The target is CRISPR type III-B/RAMP module-associated protein Cmr5.

Target sequence: MDDSTKIDMEEALRAIASMIERSEKAQEKFAQGTSQYTLQRNRIKALYVASSLIINELAENDVTDKFTKEDLEKALAPIASLISKSEKAQKKLDQGTWQHTMLRDNLKALYIASPLLTKASSEINARKEQTE

Starting binder: MSFRELFERFARESGLDRRFALQFDDDSFDALERSLRSRGASPEDQEFYARAYVRLARVAERYFGPQ

Structure prediction before any mutation:
Amino acid sequence: MDDSTKIDMEEALRAIASMIERSEKAQEKFAQGTSQYTLQRNRIKALYVASSLIINELAENDVTDKFTKEDLEKALAPIASLISKSEKAQKKLDQGTWQHTMLRDNLKALYIASPLLTKASSEINARKEQTE
Amino acid sequence: MSFRELFERFARESGLDRRFALQFDDDSFDALERSLRSRGASPEDQEFYARAYVRLARVAERYFGPQ
């Protein structure tokens, strides 16, 4: 893995950590059992999966059985929702503001994570087909 | 200070259950530790990854049990 890709993935881990912290704080505002609490929980779970996959790439770990196909597929929608909401929010902010920069960094991390989720799900399917 | 020592220190400081921290995701943790050692990661990089892993462990701890 070249140094530029490694730096991008490390920056993605920072951005995802910050998104998890913000989602944890947001979750504290809602009662268990509400849709708002569930939204934050699913988002945090998806970001956890994303960080785990990025760490595996950085560790050059070939395969992990840590996540089921269901775990990976359930992470896709919260990541897509974060991308969509972040893109919309960034368009409303002036360039050069701290909030615009934060959303750009968040989006870069999510763009790294999304294909890793898809790749991991596809590799589970390929393994099953090889054992036939 | 090594990656494993930093992880154990930061996990303790964050209030993460020590038994859970020692058992959390051993294969991925070991792979990261070996990778950092083999490439001679700087103390700053080792601290960065140790903190990142503590955050993952905290999130896993919350999901493993009821709130």
């Amino acid at each position: 893995m070249d140094d530029s890709t490694k730096i991008d993935m490390e920056e993605a881990l920072r951005a995802i950590a910050s998104m998890i912290e913000r989602s944890e704080k947001a979750q504290e505002k809602f009662a268990q059992g509400t849709s708002q609490y569930t939204l934050q929980r699913n988002r945090i779970k998806a970001l956890y999966v994303a960080s785990s996959l990025i760490i595996n790439e950085l560790a050059e770990n070939d395969v992990t059985d840590k996540f089921t196909k269901e775990d990976l597929e359930k992470a896709l929608a919260p990541i897509a929702s974060l991308i969509s909401k972040s893109e919309k929010a960034q368009k409303k902010l002036d360039q050069g503001t701290w909030q615009h920069t934060m959303l750009r960094d968040n989006l870069k991390a999510l763009y790294i994570a999304s294909p890793l989720l898809t790749k991991a799900s596809s590799e589970i399917n390929a393994r099953k087909e090889q054992t036939e | 200070m090594s990656f494993r020592e930093l992880f154990e220190r930061f996990a303790r400081e964050s209030g993460l259950d020590r038994r859970f921290a020692l058992q959390f995701d051993d294969d991925s943790f070991d792979a990261l530790e070996r990778s950092l050692r083999s490439r001679g990661a700087s103390p700053e990089d080792q601290e960065f990854y140790a903190r990142a892993y503590v955050r993952l462990a905290r999130v896993a701890e919350r999901y493993f049990g009821p709130q």

All structures and binding outcomes here are computed predictions, with no measurements behind them.

## Mutant 1: R39K + Y53I

Binder Arg39 grazed target Lys6 and Leu58, while binder Tyr53 rested against target Ile55. The mutant ranked worse than the starting design, which remained the parent. Lys39 hydrogen-bonded to the backbone of target Leu58 and met target Glu60, and Ile53 still reached target Ile55. These contacts did not explain the decline.

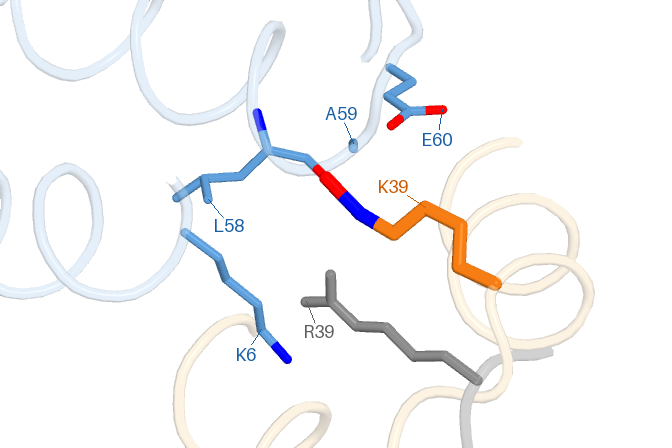
R39K near target Lys6, Leu58 and Glu60, with the old side chain gray, the new one orange and target residues blue. Each close-up shows one of several predicted models, with close polar atoms joined by dashes; the text follows the consensus of the predictions, so the two can differ.

## Mutant 2: Y49Q + V59Y

Binder Tyr49 hydrogen-bonded to target Glu10 and touched target Leu58; binder Val59 sat against target Ile44 and Tyr48. Predicted affinity was far lower, and no reliable complex emerged. Losing a ring at 49 or crowding the site at 59 could each have been responsible.

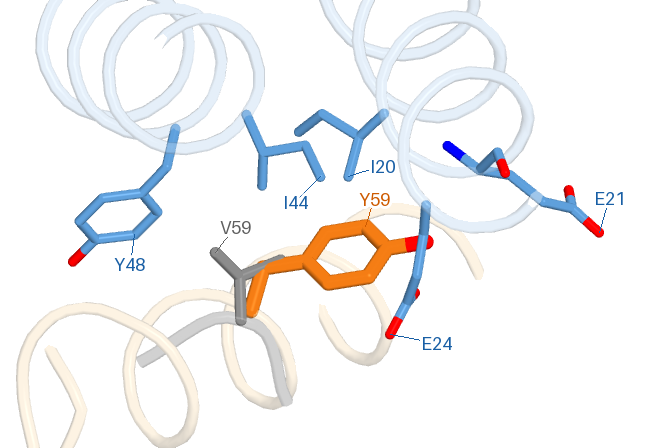
V59Y with target Ile20, Ile44 and Tyr48.

## Mutant 3: L56Q

Binder Leu56 lay against target Tyr48, Ser51 and Ile55. The mutant scored above the parent and replaced it. Gln56 kept contact with target Tyr48 and Ile55, adding hydrogen bonds to the Tyr48 backbone, Ser51 and Ser52. Its neutral amide probably satisfied polar groups that leucine could only cover.

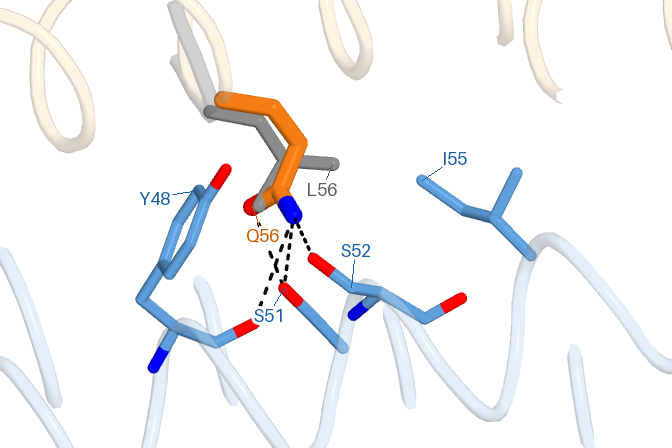
L56Q among target Tyr48, Ser51, Ser52 and Ile55.

## Mutant 4: F48P

Binder Phe48, in helix 4, covered target Glu10, Leu13 and Arg14. The mutant ranked far worse and could not be placed dependably on the target. This parent may have relied on the ring's broad contact, and proline, lacking a backbone NH, can also disturb a helix.

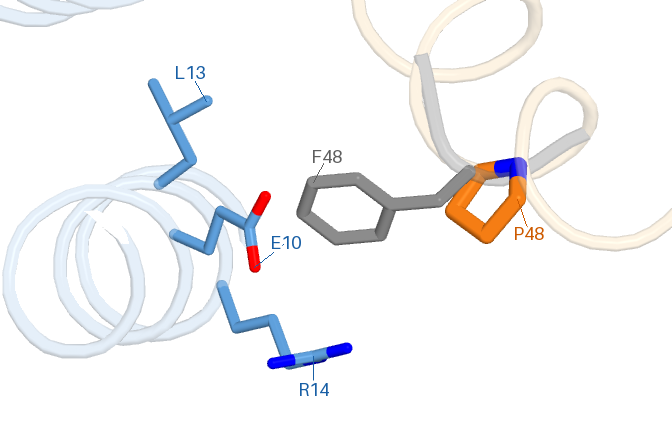
F48P laid onto the parent's pose, beside target Glu10, Leu13 and Arg14.

## Mutant 5: F48Y + Y49W

Binder Phe48 and Tyr49 both touched target Glu10, with Phe48 also covering target Leu13 and Arg14. The pair was expected to hurt considerably. Binder Tyr48 retained only target Arg14, while Trp49 spread over all three residues. Binder Leu32 and Ser35 left target Ala59, suggesting that the larger side chains displaced helix 3.

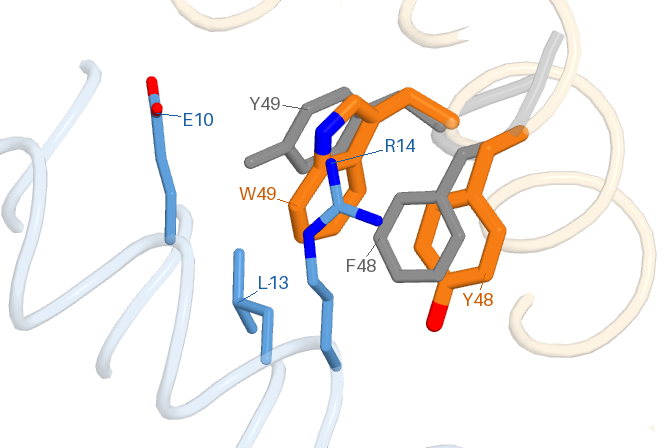
F48Y + Y49W near target Glu10, Leu13 and Arg14, with the old binder laid onto the new pose.

## Mutant 6: L32E

Binder Leu32, in helix 3, leaned on target Ala59. The mutant scored far below the parent, with no trustworthy binding arrangement. A carboxylate is costly to remove from water, and alanine's methyl group presumably offered nothing in return.

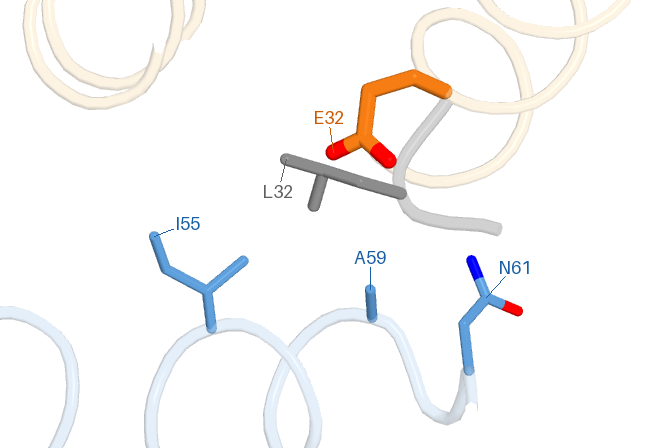
L32E near target Ile55, Ala59 and Asn61.

## Mutant 7: L32I + R55M

In the parent, binder Leu32 touched target Ala59 and binder Arg55 touched target Ala17. Predicted affinity fell. Met55 reached target Ala17 and Glu21, but Ile32 had no stable partner, and binder Ala31 and Ser35 also lost contacts. A loosened helix 3 was a plausible cause, although neither mutation was tested alone.

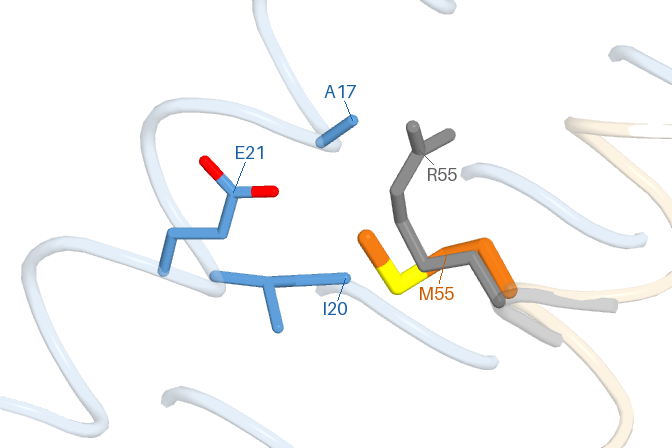
R55M beside target Ala17, Ile20 and Glu21.

## Mutant 8: F48Y + Y63F

Binder Phe48 lay over target Glu10, Leu13 and Arg14; binder Tyr63 hydrogen-bonded to target Gln27 and touched target Arg41 and Ile44. The mutant ranked much worse, and its placement was uncertain. Either hydroxyl change might have mattered, though both mutants carrying F48Y had now fared badly.

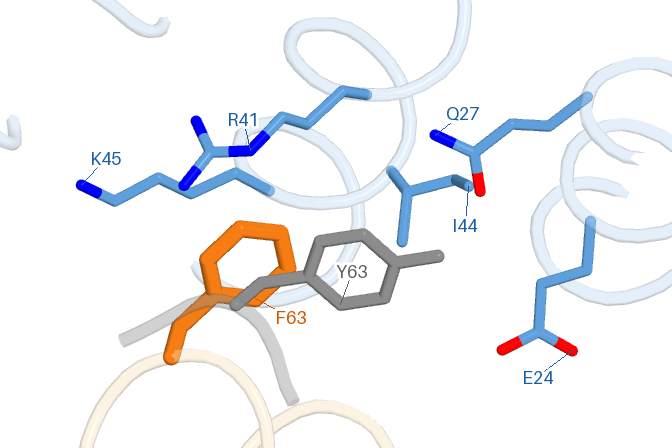
Y63F with target Gln27, Arg41 and Ile44.

## Mutant 9: Q23E + D27N

Binder Gln23, in helix 2, had no lasting target contact, and binder Asp27, in helix 3, only brushed target Asn61. The mutant ranked better and became the parent. Glu23 and Asn27 engaged the target no more than their predecessors, so direct contacts left the gain unexplained.

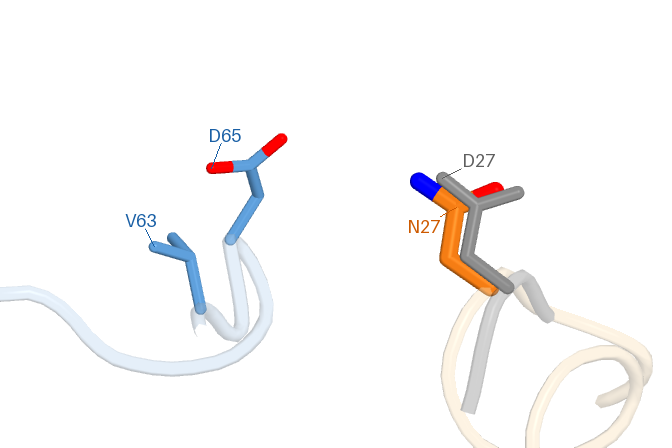
D27N near target Val63 and Asp65.

## Mutant 10: S28N + R58I

Binder Ser28 lightly touched target Asn56 and Asn61, while binder Arg58 formed a salt bridge with target Glu24. Predicted affinity dropped sharply. Asn28 hydrogen-bonded to both target asparagines, but Ile58 made no consistent contact. The lost charge pair may have outweighed the new hydrogen bonds, which gain little where water competes for them.

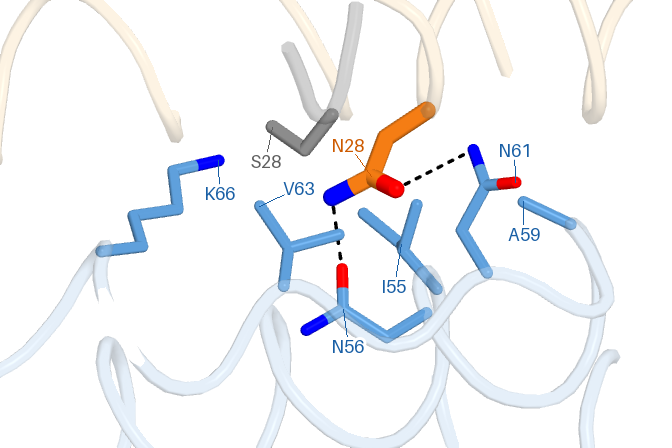
S28N near target Asn56, Ala59 and Asn61.

## Mutant 11: Q56E + A60L

Binder Gln56 hydrogen-bonded to target Ser51, Ser52 and the Tyr48 backbone; binder Ala60 touched the same tyrosine. The mutant scored well below the parent. Glu56 gained a salt bridge to target Lys66 but kept only the Ser52 hydrogen bond, as a carboxylate cannot donate one. Leu60 still met target Tyr48. A partly buried charge, extra bulk at 60, or both were likely at fault.

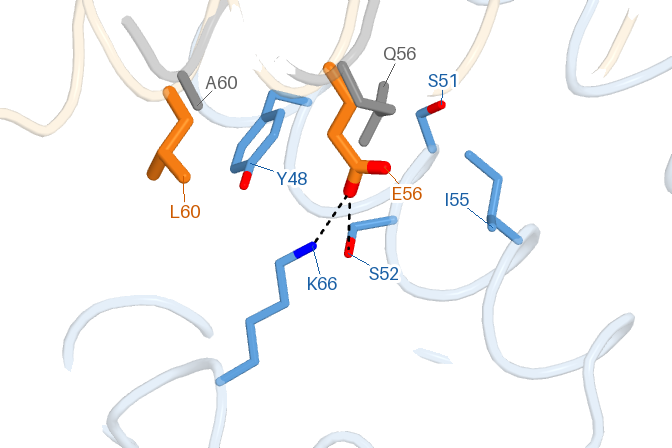
Q56E + A60L with target Tyr48, Ser51, Ser52 and Lys66.

## Mutant 12: Q56F

Besides making its hydrogen bonds, binder Gln56 lay against target Tyr48, Ser51 and Ile55. Phenylalanine was expected to help, and this mutant became the parent. Phe56 kept those neighbors and extended to target Leu13, Ala17 and Ile20. The binder shifted, with its Ser35 leaving target Ala59 and hydrogen-bonding to target Glu10. Filling this largely hydrophobic pocket, beyond the reach of leucine or glutamine, apparently outweighed the surrendered hydrogen bonds.

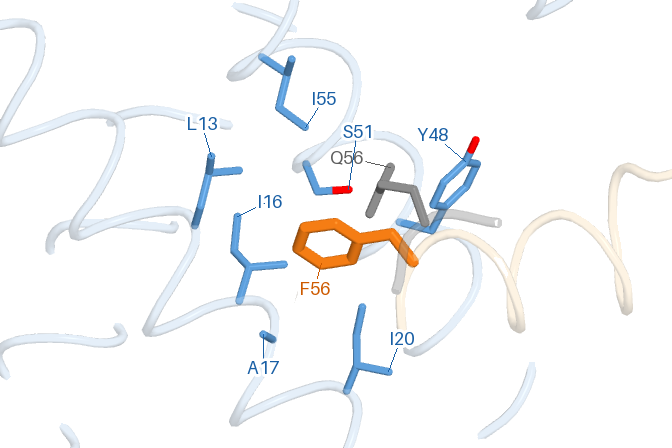
Q56F among target Leu13, Ala17, Ile20, Tyr48, Ser51 and Ile55.

## Mutant 13: F64D

Binder Phe64, near the end of helix 4, nestled among target Lys45, Tyr48, Val49, Phe67 and Asp71. Predicted affinity was much lower. Asp64 merely skimmed target Tyr48, and binder Tyr63 lost its hydrogen bond to target Gln27. The short, charged side chain probably left a hydrophobic patch uncovered and may have been repelled by target Asp71.

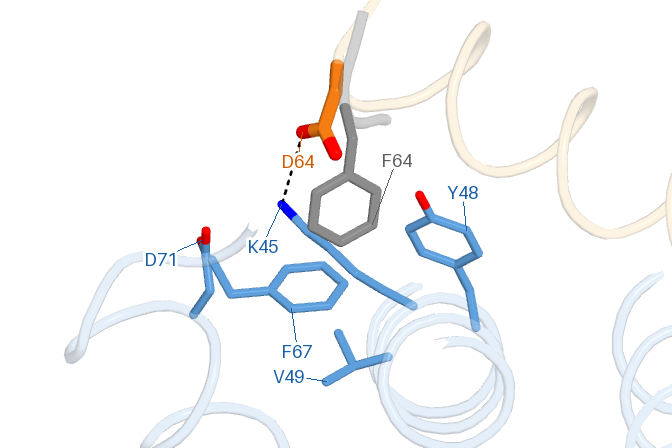
F64D with target Lys45, Tyr48, Val49, Phe67 and Asp71.

## Mutant 14: F24V + A52W

Binder Phe24, in a loop, contacted target Tyr48, while binder Ala52 scarcely reached target Ala17. The mutant ranked far below the parent. Val24 lost contact, whereas Trp52 met target Leu13, Ala17 and Ile55 and hydrogen-bonded to the Leu13 backbone. Binder Ser35, Tyr49 and Tyr53 each lost an interaction, so the indole may have acted as a wedge, though F24V could also have contributed.

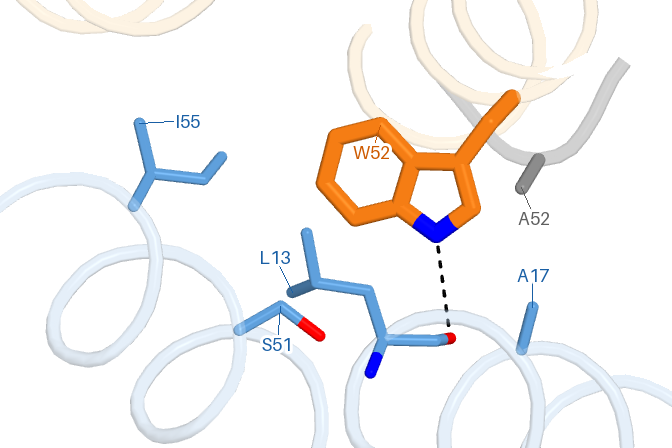
A52W beside target Leu13, Ala17 and Ile55.

## Mutant 15: L32A + R62Q

Binder Leu32 now only grazed target Leu13 and Leu58, and binder Arg62 hydrogen-bonded to target Gln27 and Tyr37. Predicted affinity was essentially unchanged, and the parent was kept. Neither new residue held a target contact, but binder Glu23 gained a hydrogen bond to target Tyr48 and a salt bridge to target Lys66. These may have offset the losses.

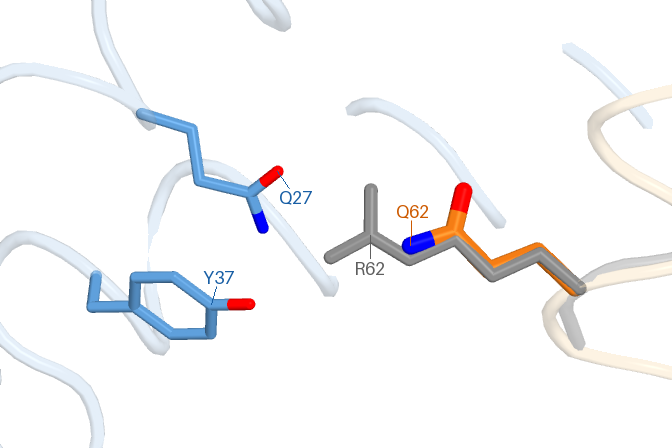
R62Q near target Gln27 and Tyr37.

## Mutant 16: R39N + F64D

Binder Arg39 now formed a salt bridge with target Glu10, while binder Phe64 occupied the patch around target Val49 and Phe67. The mutant scored far below the parent and gave no credible complex. F64D had been damaging alone, so the effect of R39N remained unclear.

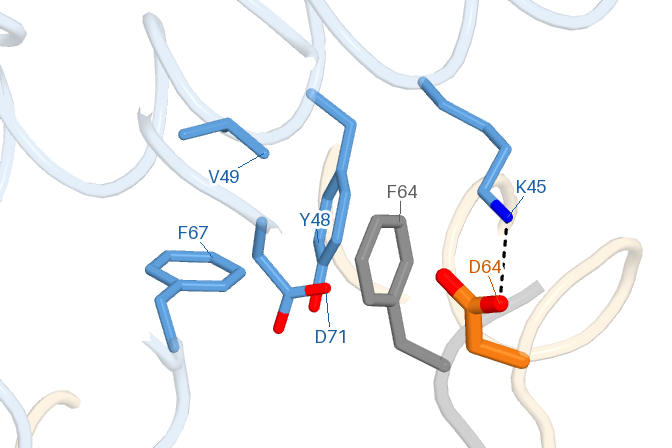
F64D near target Tyr48, Val49 and Phe67.

## Mutant 17: F48P + R55V

Binder Phe48 by now touched only target Arg14. Binder Arg55 lay along target Ala17, Ile20 and Glu21, forming salt bridges with target Glu21 and Glu24. The mutant ranked better and was carried forward as the parent. Pro48 still met target Arg14, and Val55 kept the three packing partners without the salt bridges. Binder Arg58 paired with target Glu24, and binder Val59 reached target Ile20.

Unlike in mutant 4, proline may have been tolerated because the shifted pose depended less on the Phe48 ring, while compact valine may have let helix 4 settle closer. Neither mutation could be credited separately.

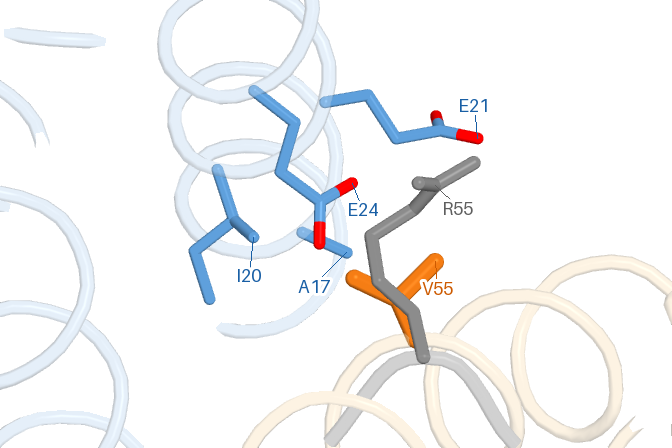
R55V with target Ala17, Ile20, Glu21 and Glu24.

## Mutant 18: A60D

Binder Ala60 sat against target Tyr48. The mutation was expected to hurt and was not kept. Asp60 preserved the contact and added a hydrogen bond to that tyrosine, which probably failed to repay the cost of placing a charge beside its ring.

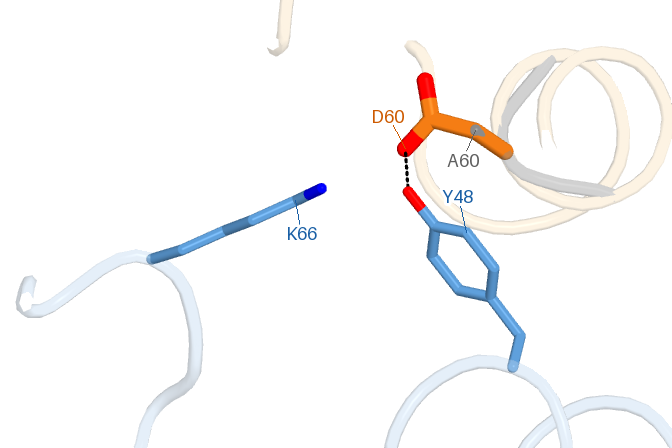
A60D near target Tyr48 and Lys66.

## The final design and the target's preferences

Mutant 17 was the best design, ranking far better than the start with a confidently predicted interface. It carried Q23E + D27N + F48P + R55V + L56F, with position 56 having passed through glutamine.

Final binder: MSFRELFERFARESGLDRRFALEFDDNSFDALERSLRSRGASPEDQEPYARAYVVFARVAERYFGPQ

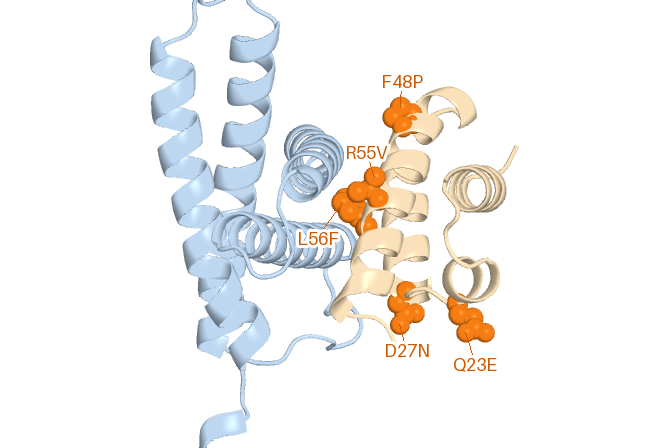
The final complex, with the target pale blue, the binder pale orange and side chains that differ from the start as orange spheres.

The predictions favored a hydrophobic face on binder helix 4. The clearest evidence supported phenylalanine at 56, between target Leu13, Ile20 and Tyr48, and at 64, against target Tyr48, Val49 and Phe67. Compact binder Val55, Val59 and Ala60 completed this face, with binder Tyr49, Tyr53 and Tyr63 providing further aromatic contacts.

Polar side chains suited the margins: binder Arg58 paired with target Glu24, binder Ser35 and Arg39 with target Glu10, and binder Asp25 with target Lys66. The hydrogen bonds of binder Arg62 appeared replaceable.

The predictions disfavored acidic residues at binder positions 60 and 64, and at 32 in the earlier pose. Glutamate at 56, tyrosine at 48 and larger residues at 49, 52, 59 and 60 also fared badly, though only in paired mutations. Proline at 48 was favored only in the shifted pose, together with Val55. Overall, the predictions rewarded a close hydrophobic fit more consistently than added hydrogen bonds.